# Shaping a minibinder against Tn1000 resolvase

An aspartate stands out in this site on the bacterial transposon Tn1000 resolvase, placing an acidic group beside a largely hydrophobic surface of isoleucines, leucines and methionines.

Target sequence: MAIYGYSRVSTSNQDYKTQIQKLEKAGAEKIFSEKYTGIKKEGRKELEELLSIVKPGDKVLVTKIDRLARSIVDLNSIISSLNNSGVTITFLDNALTFEPNKSDSMQTLMMNMLGSLRNSKEI

Starting binder, 63 residues: DDEEEEEYRQQIIALQAVIAAMNYLKTRDPKYLKMFIDYFKQLNPEGRRIALREIERFIKENQ

Backbone model:
């Protein structure tokens, strides 16, 4: 069982440093990080590597939900893929966790909201 | 894809506002109310309407 961190920074070394410190304090043992560059594929190699190595029972920590993905469809896919693989994902600043095989009212509502937003740009 | 990126930004801020509101309603910790307000201020009128609608739905389902 391993605890991974994922960090995507957009602009500054201070933002990067702050995100890494939060992930380490929360127990991340290895942190995958990448910078937002605006280049399509280059900005996600670390996320793809992380997704390729996670195993059932692992945990993924991210500072904020807006740091994980580029679209609501993408976000929903990543969270669903991790949960289907038996992996827990926690968004530290949002105080939000998606656990595999378990659902409370908040987790259920968030997944429903992600589904609704995925199907409509207005809803 | 600049349009998609801005749409995502509004959607993800709306989602975060809803999460903060739900955390506030569950815990009554003022930090979540502050987070809600900060996110809500960043939303355009449509994003605000969506966030409020989802919060109202959460309240009804937990009555």
């Amino acid at each position: 069982m391993a605890i991974y961190g994922y960090s995507r920074v957009s602009t500054s070394n201070q933002d990067y440093k702050t995100q890494i410190q939060k992930l380490e304090k929360a127990g991340a043992e290895k942190i995958f990080s990448e910078k937002y560059t605006g280049i399509k594929k280059e900005g996600r190699k670390e996320l793809e590597e992380l997704l390729s190595i996670v195993k059932p029972g692992d945990k993924v920590l991210v500072t904020k939900i807006d740091r994980l993905a580029r679209s609501i469809v993408d976000l929903n896919s990543i969270i669903s893929s991790l949960n289907n693989s038996g992996v827990t994902i926690t968004f530290l600043d949002n105080a939000l966790t998606f656990e595999p095989n378990k659902s409370d009212s908040m987790q259920t509502l968030m997944m429903n909201m992600l589904g609704s937003l995925r199907n409509s740009k207005e809803i | 894809d600049d349009e998609e990126e801005e749409e995502y930004r509004q959607q993800i801020i709306a989602l975060q506002a809803v999460i903060a509101a739900m955390n506030y309603l569950k815990t009554r910790d003022p930090k979540y109310l502050k987070m809600f307000i900060d996110y809500f201020k960043q939303l355009n009128p449509e994003g605000r309407r969506i966030a409020l609608r989802e919060i109202e739905r959460f309240i009804k389902e937990n009555q």

Every structure and binding effect described here is computed, not measured.

The binder has three helices, and the first makes most of the starting interface. Its Tyr8 lies against target residues Ala69 through Ile72, its Leu15 meets the target's Met110 and Met113, and its Gln16 sits against that aspartate, Asp66. Each design below makes one substitution in the best binder so far, called the working design, and is compared with it.

## Glu46→Lys

Is the predicted effect of Glu46→Lys on affinity enhancing, neutral or detrimental?

Result: Neutral. Glu46, on the binder's third helix, has no steady target contact at this stage. Lysine only grazes the target's Ile123, while binder Tyr8 stops packing against target Ala69. The starting binder remains the working design.

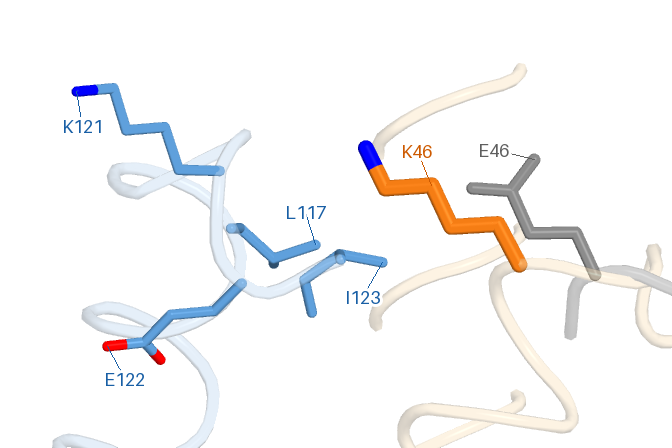
Glu46→Lys, with the old side chain gray, the new one orange, and target residues Leu117, Lys121, Glu122 and Ile123 blue. These views use one predicted model apiece and draw its polar contacts as dashes; the text counts only contacts that most of the models share.

## Arg57→Tyr

How would Arg57→Tyr change the interaction with the target?

Result: It is predicted to change little. This third-helix arginine brushes the target's Asn112, and tyrosine brushes its Leu109 instead. One marginal contact replaces another, and Arg57 stays.

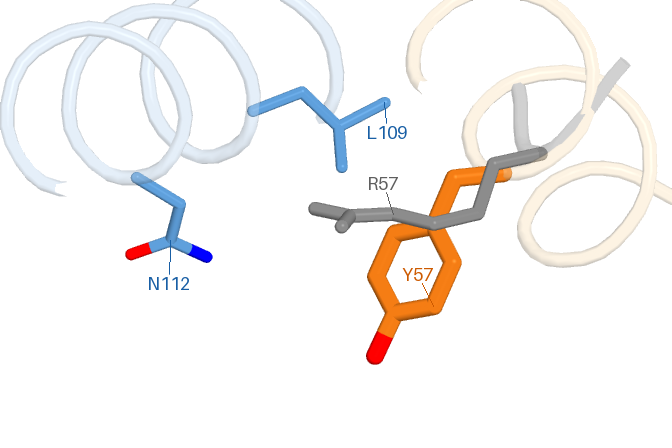
Arg57→Tyr with target residues Leu109 and Asn112.

## Glu61→Phe

Would Glu61→Phe hurt how this binder sticks to the target?

Result: No, no real effect is expected. Near the end of the third helix, glutamate has no lasting partner on the target. Phenylalanine reaches the target's Ser105, but a small polar residue probably offers a ring little to bury itself against. Glu61 stays.

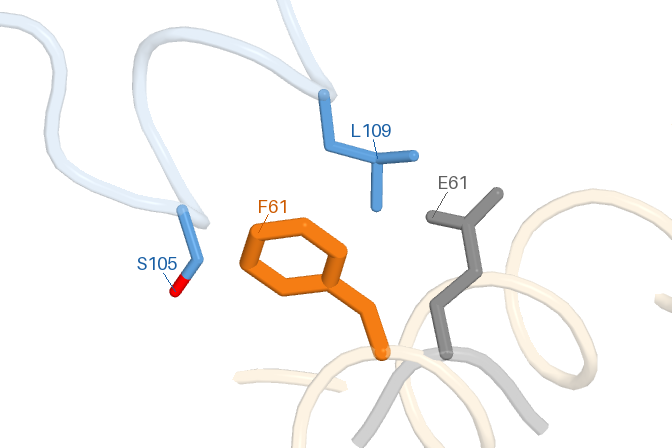
Glu61→Phe with target residues Ser105 and Leu109.

## Tyr8→Glu

How would binding shift if the binder took on Tyr8→Glu?

Result: Predicted binding strengthens greatly. On the first helix, tyrosine lies against the target's Ala69, Arg70, Ser71 and Ile72 and hydrogen-bonds to the Ala69 backbone. Glutamate keeps only Ser71. However, binder Ile12 now reaches target Ser71 and Ile72, and binder Glu7 gains a salt bridge to target Lys121.

Removing the bulky ring may let the helix settle more closely, so a residue rich in contacts can still be an obstacle. Glu8 enters the working design.

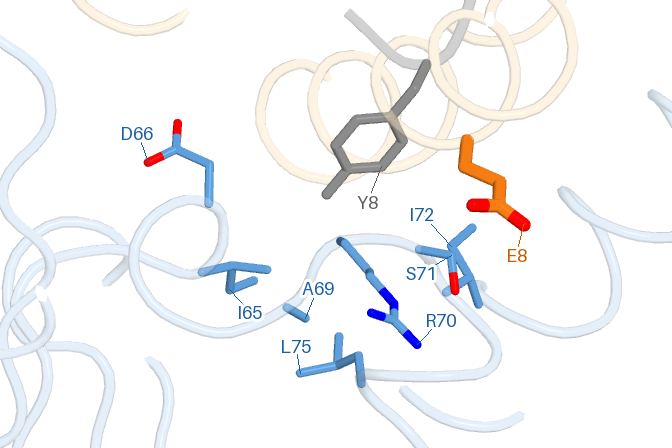
Tyr8→Glu with target residues including Ala69, Arg70, Ser71 and Ile72.

## Gln11→Glu

Would you class Gln11→Glu as enhancing, neutral or detrimental for modelled affinity?

Result: Neutral. Both first-helix side chains rest against the target's Ile72 and Leu117. Glutamate adds a hydrogen bond to the Ile72 backbone and a salt bridge to target Arg118, but the cost of partly burying a charge may cancel those gains. Gln11 stays.

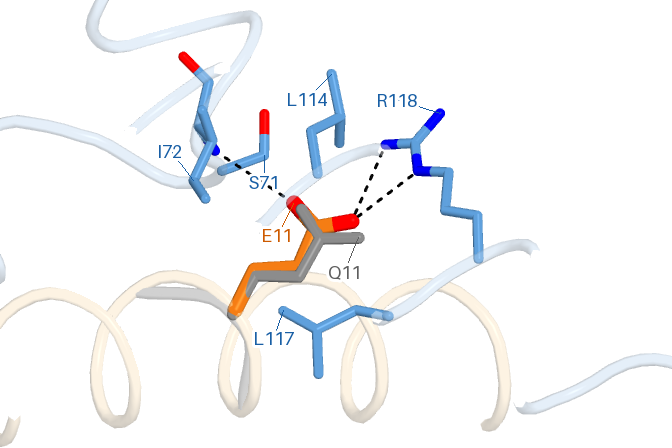
Gln11→Glu with target residues including Ile72, Leu117 and Arg118.

## Leu15→Met

What would Leu15→Met do to the interaction?

Result: It is predicted to weaken it. From the middle of the first helix, leucine nestles against the target's Ile72, Leu109, Met110 and Met113. Methionine extends to its Leu75 and Met106 as well. Binder Arg57 gains packing with target Asn112, while binder Val18 loses target Met113.

The longer, more flexible chain may cost more to hold still, or may disturb its neighbours. Leu15 stays.

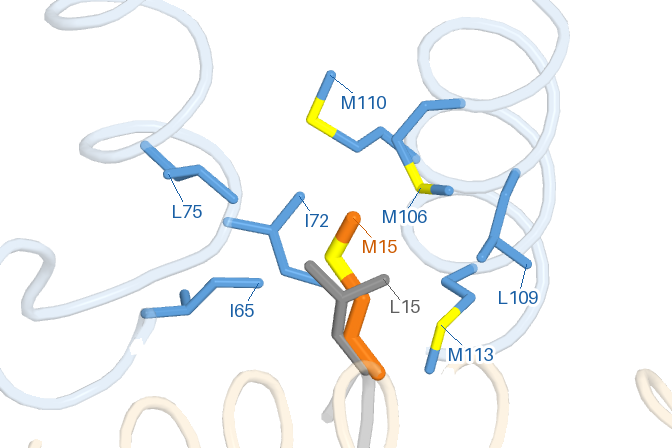
Leu15→Met with target residues including Leu75, Met106, Met110 and Met113.

## Gln16→Leu

Would Gln16→Leu harm the binder's hold on the target?

Result: Yes, it is predicted to hurt badly. This first-helix glutamine hydrogen-bonds to the backbone of target Ile65 and Asp66, and to the side chains of target Asp66 and Asn94. Leucine still touches Ile65 and Asp66 but has no polar group to make those bonds, which probably contributes to the drop. Binder Ile12 also loses target Asp66 and Ile72. Gln16 stays.

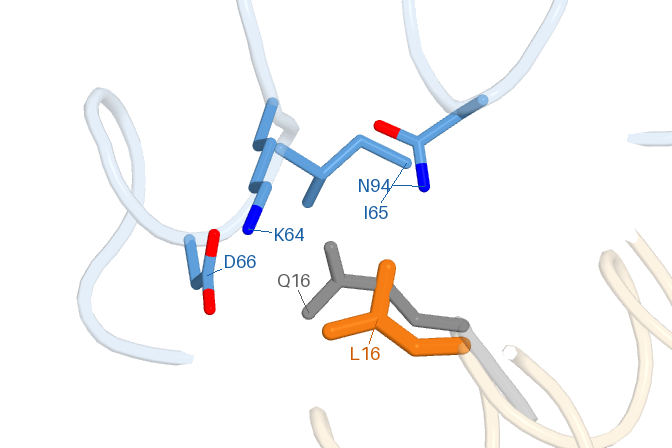
Gln16→Leu with target residues Lys64, Ile65, Asp66 and Asn94.

## Val18→Thr

How would binding respond to Val18→Thr?

Result: It is not expected to shift. Valine, on the first helix, touches the target's Leu109 and Met113. Threonine, similar in shape but more polar, keeps only Leu109, suggesting that this Met113 contact is dispensable by itself. Val18 stays.

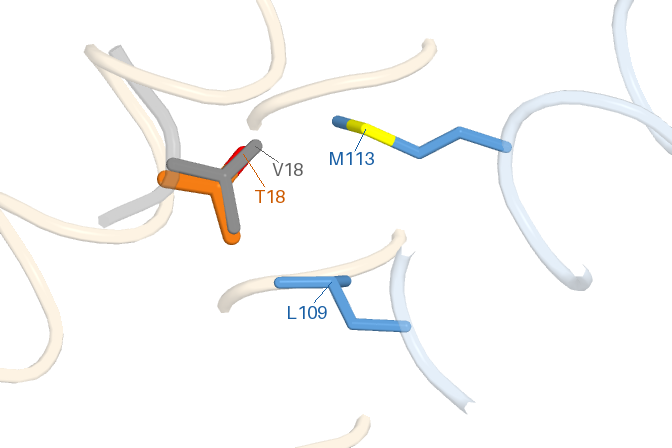
Val18→Thr with target residues Leu109 and Met113.

## Glu8→Lys

Is the charge reversal Glu8→Lys enhancing, neutral or detrimental for predicted affinity?

Result: Neutral. Lysine leans on the target's Ser71 just as glutamate does. Since either charge serves, the earlier gain probably comes from removing tyrosine more than from adding an acid. The working design keeps Glu8.

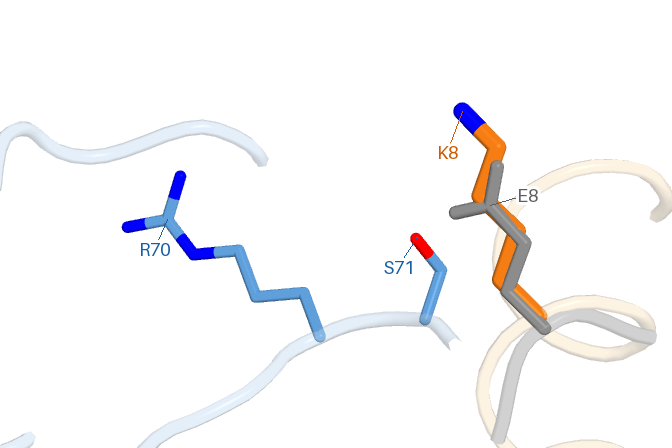
Glu8→Lys with target residues Arg70 and Ser71.

## Gln16→Arg

How would Gln16→Arg alter the interaction?

Result: It is predicted to weaken it greatly. Glutamine's bonds to the target's Ile65, Asp66 and Asn94 have no counterpart to inspect, because this design cannot be placed reliably on the target. Arginine might seem a natural partner for aspartate, but may be too long for this spot. Gln16 stays.

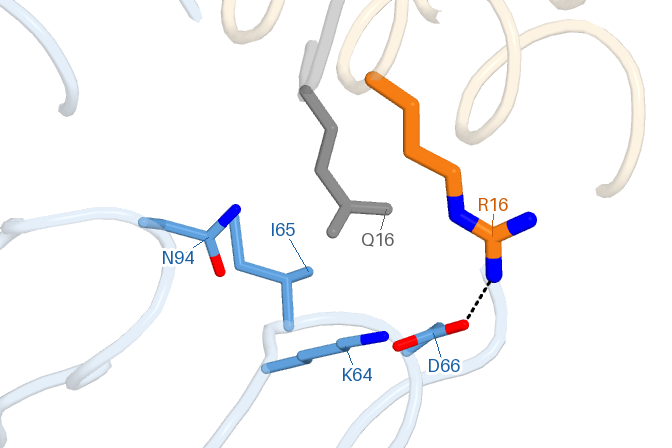
Gln16→Arg with target residues Lys64, Ile65, Asp66 and Asn94.

## Arg57→Lys

Would Arg57→Lys loosen the binder's grip?

Result: No, the predicted grip is about the same. Arginine's faint contact with the target's Asn112 disappears, and lysine finds no steady replacement. As with tyrosine here, the position appears peripheral. Arg57 stays.

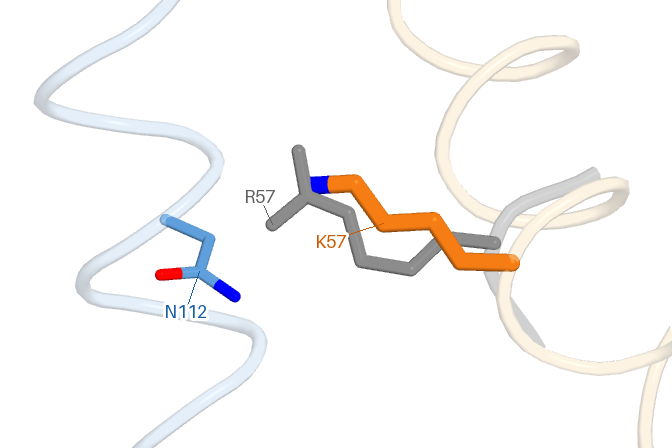
Arg57→Lys with target residue Asn112.

## Met35→Tyr

How would binding shift with Met35→Tyr?

Result: Modelled binding hardly moves. Methionine, on the second helix, rests against the target's Asp93, and tyrosine does the same. There seems to be room for a ring but no reward for it, and Met35 stays.

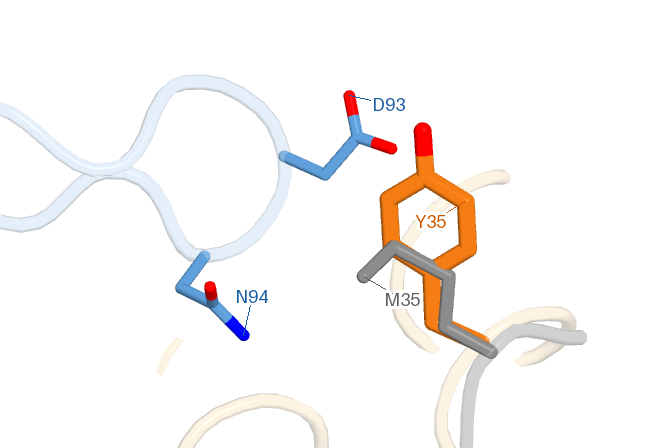
Met35→Tyr with target residues Asp93 and Asn94.

## Met35→Gln

Is the computed effect of Met35→Gln on affinity enhancing, neutral or detrimental?

Result: Neutral. Packing against the target's Asp93 gives way to a hydrogen bond with its backbone, while binder Val18 loses target Met113. The exchange appears roughly even, and Met35 again stays.

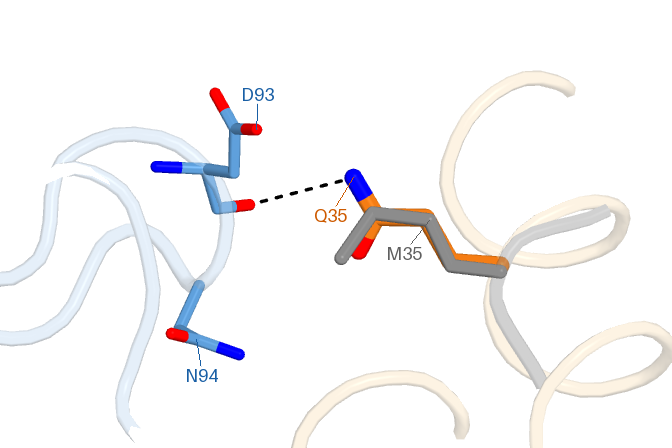
Met35→Gln with target residues Asp93 and Asn94.

## Glu54→Lys

How would Glu54→Lys change the interaction?

Result: No real change is predicted. Both third-helix side chains lie against the target's Leu109 and Met113, and lysine adds hydrogen bonds to its Asn112 and Ser116. These may merely replace bonds to water. Glu54 stays.

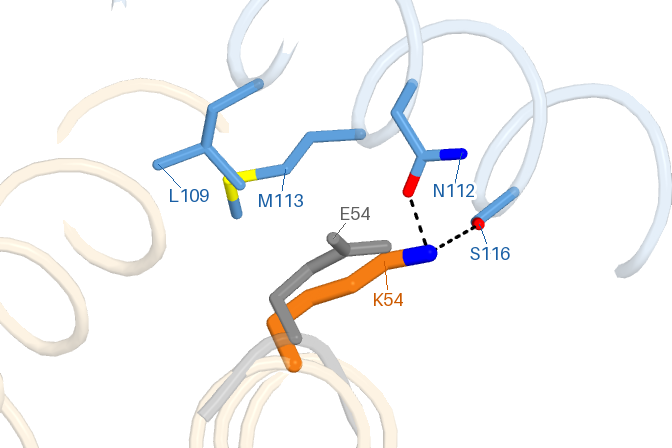
Glu54→Lys with target residues Leu109, Asn112, Met113 and Ser116.

## Gln11→Phe

Would Gln11→Phe hurt how the binder sticks?

Result: Yes, it is predicted to hurt. Phenylalanine keeps glutamine's contacts with the target's Ile72 and Leu117, and binder Glu7 now touches that leucine too. However, binder Val18 and Glu54 lose target Met113, and binder Ile50 loses target Leu117. The ring may wedge nearby parts of the interface apart. Gln11 stays.

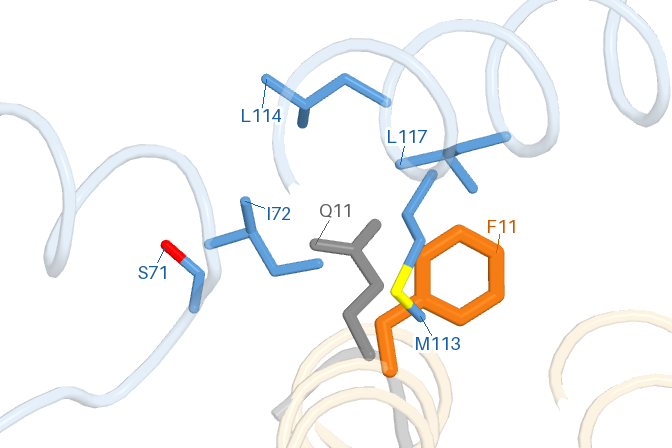
Gln11→Phe with target residues including Ile72, Met113 and Leu117.

## Gln16→Tyr

What would happen to binding if the binder took on Gln16→Tyr?

Result: It is expected to weaken sharply. Tyrosine preserves hydrogen bonds to the target's Ile65 and Asp66, but touches its Asn94 without bonding to it. Binder Ile12 loses target Ile65 and Asp66, and binder Val18 loses target Met113.

Together with leucine and arginine, this suggests that the position needs both glutamine's size and its amide, which can donate and accept hydrogen bonds. Gln16 stays.

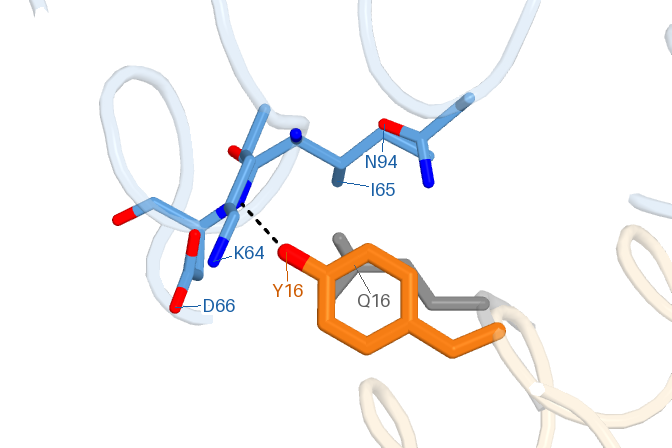
Gln16→Tyr with target residues Lys64, Ile65, Asp66 and Asn94.

## Glu46→His

Would you class Glu46→His as enhancing, neutral or detrimental for predicted affinity?

Result: Enhancing. In the working design, Glu46 hydrogen-bonds to the target's Ser120. Histidine instead bonds to the backbone of target Ser116 and Leu117 and lies against Leu117 and Ser120.

A compact ring that both packs and bonds may anchor the third helix. That apparently outweighs binder Leu15 losing target Leu109 and Met113, and binder Glu54 losing target Leu109. His46 joins Glu8 in the working design.

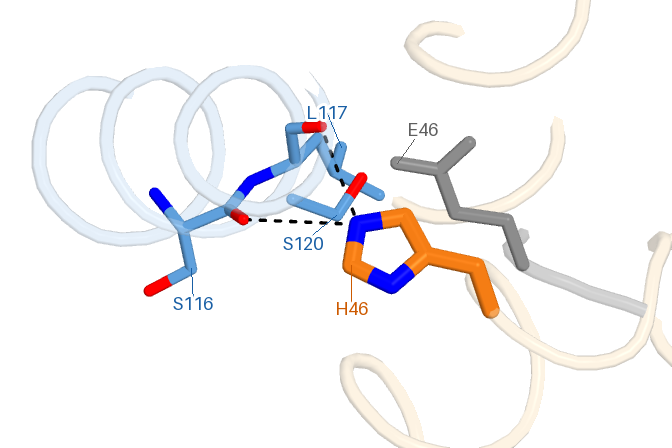
Glu46→His with target residues Ser116, Leu117 and Ser120.

## Arg9→Asp

How would Arg9→Asp affect the interaction?

Result: It is predicted to leave it much the same. This first-helix arginine only skims the target's Arg70. Aspartate forms a salt bridge with target Lys40, but binder Asp2 loses its own bridge to that lysine, which seems simply to change partners. Arg9 stays.

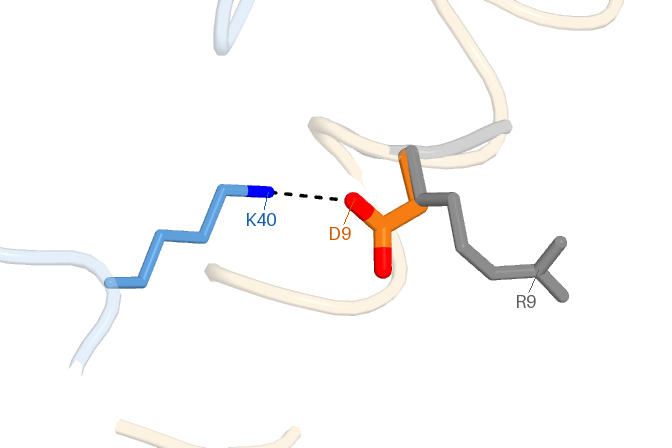
Arg9→Asp with target residue Lys40.

## Tyr8→Glu and Glu46→His together

The best design overall carries these two substitutions. It is predicted to bind far better than the starting binder, and its interface is modelled with confidence.

Final sequence: DDEEEEEERQQIIALQAVIAAMNYLKTRDPKYLKMFIDYFKQLNPHGRRIALREIERFIKENQ

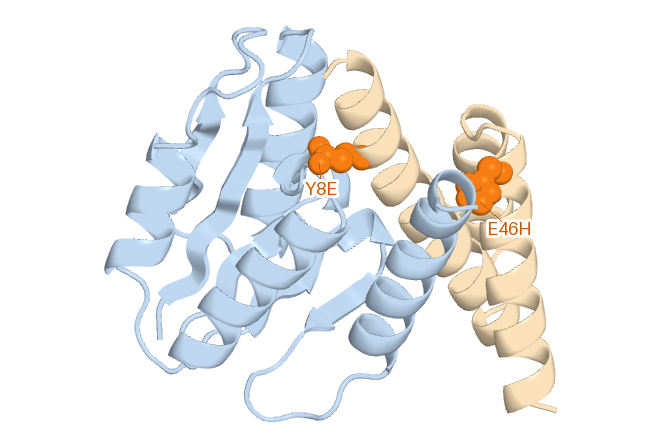
The final complex, with the target pale blue, the binder pale orange, and the substituted binder side chains Glu8 and His46 as orange spheres.

## What this target wants from a binder

The predictions favor a first helix that combines a precise polar anchor with hydrophobic packing. Binder Gln16 is the anchor, bonding to target Asp66 and Asn94, and every replacement tried is far worse. Around it, binder Ile12 covers target Ile65 and Ile72, binder Leu15 meets target Met110, and binder Ile19 meets target Leu96 and Met106. Binder Asn23 bonds to the backbone of target Asn94. The roles of Ile12, Ile19 and Asn23 are inferred from contacts alone.

At binder position 8, the predictions favor a flexible polar side chain of either charge, and at position 11, glutamine or glutamate. On the third helix, they favor His46 against the target's Ser116, Leu117 and Ser120. Binder positions 9, 18, 35, 54, 57 and 61 tolerate the substitutions tried without benefiting.

The choices to avoid in the binder are tyrosine at position 8, phenylalanine at 11, methionine at 15 and replacing Gln16. Extra contacts alone often bring no predicted gain, so judge each side chain also by how well it lets its neighbours sit against the target.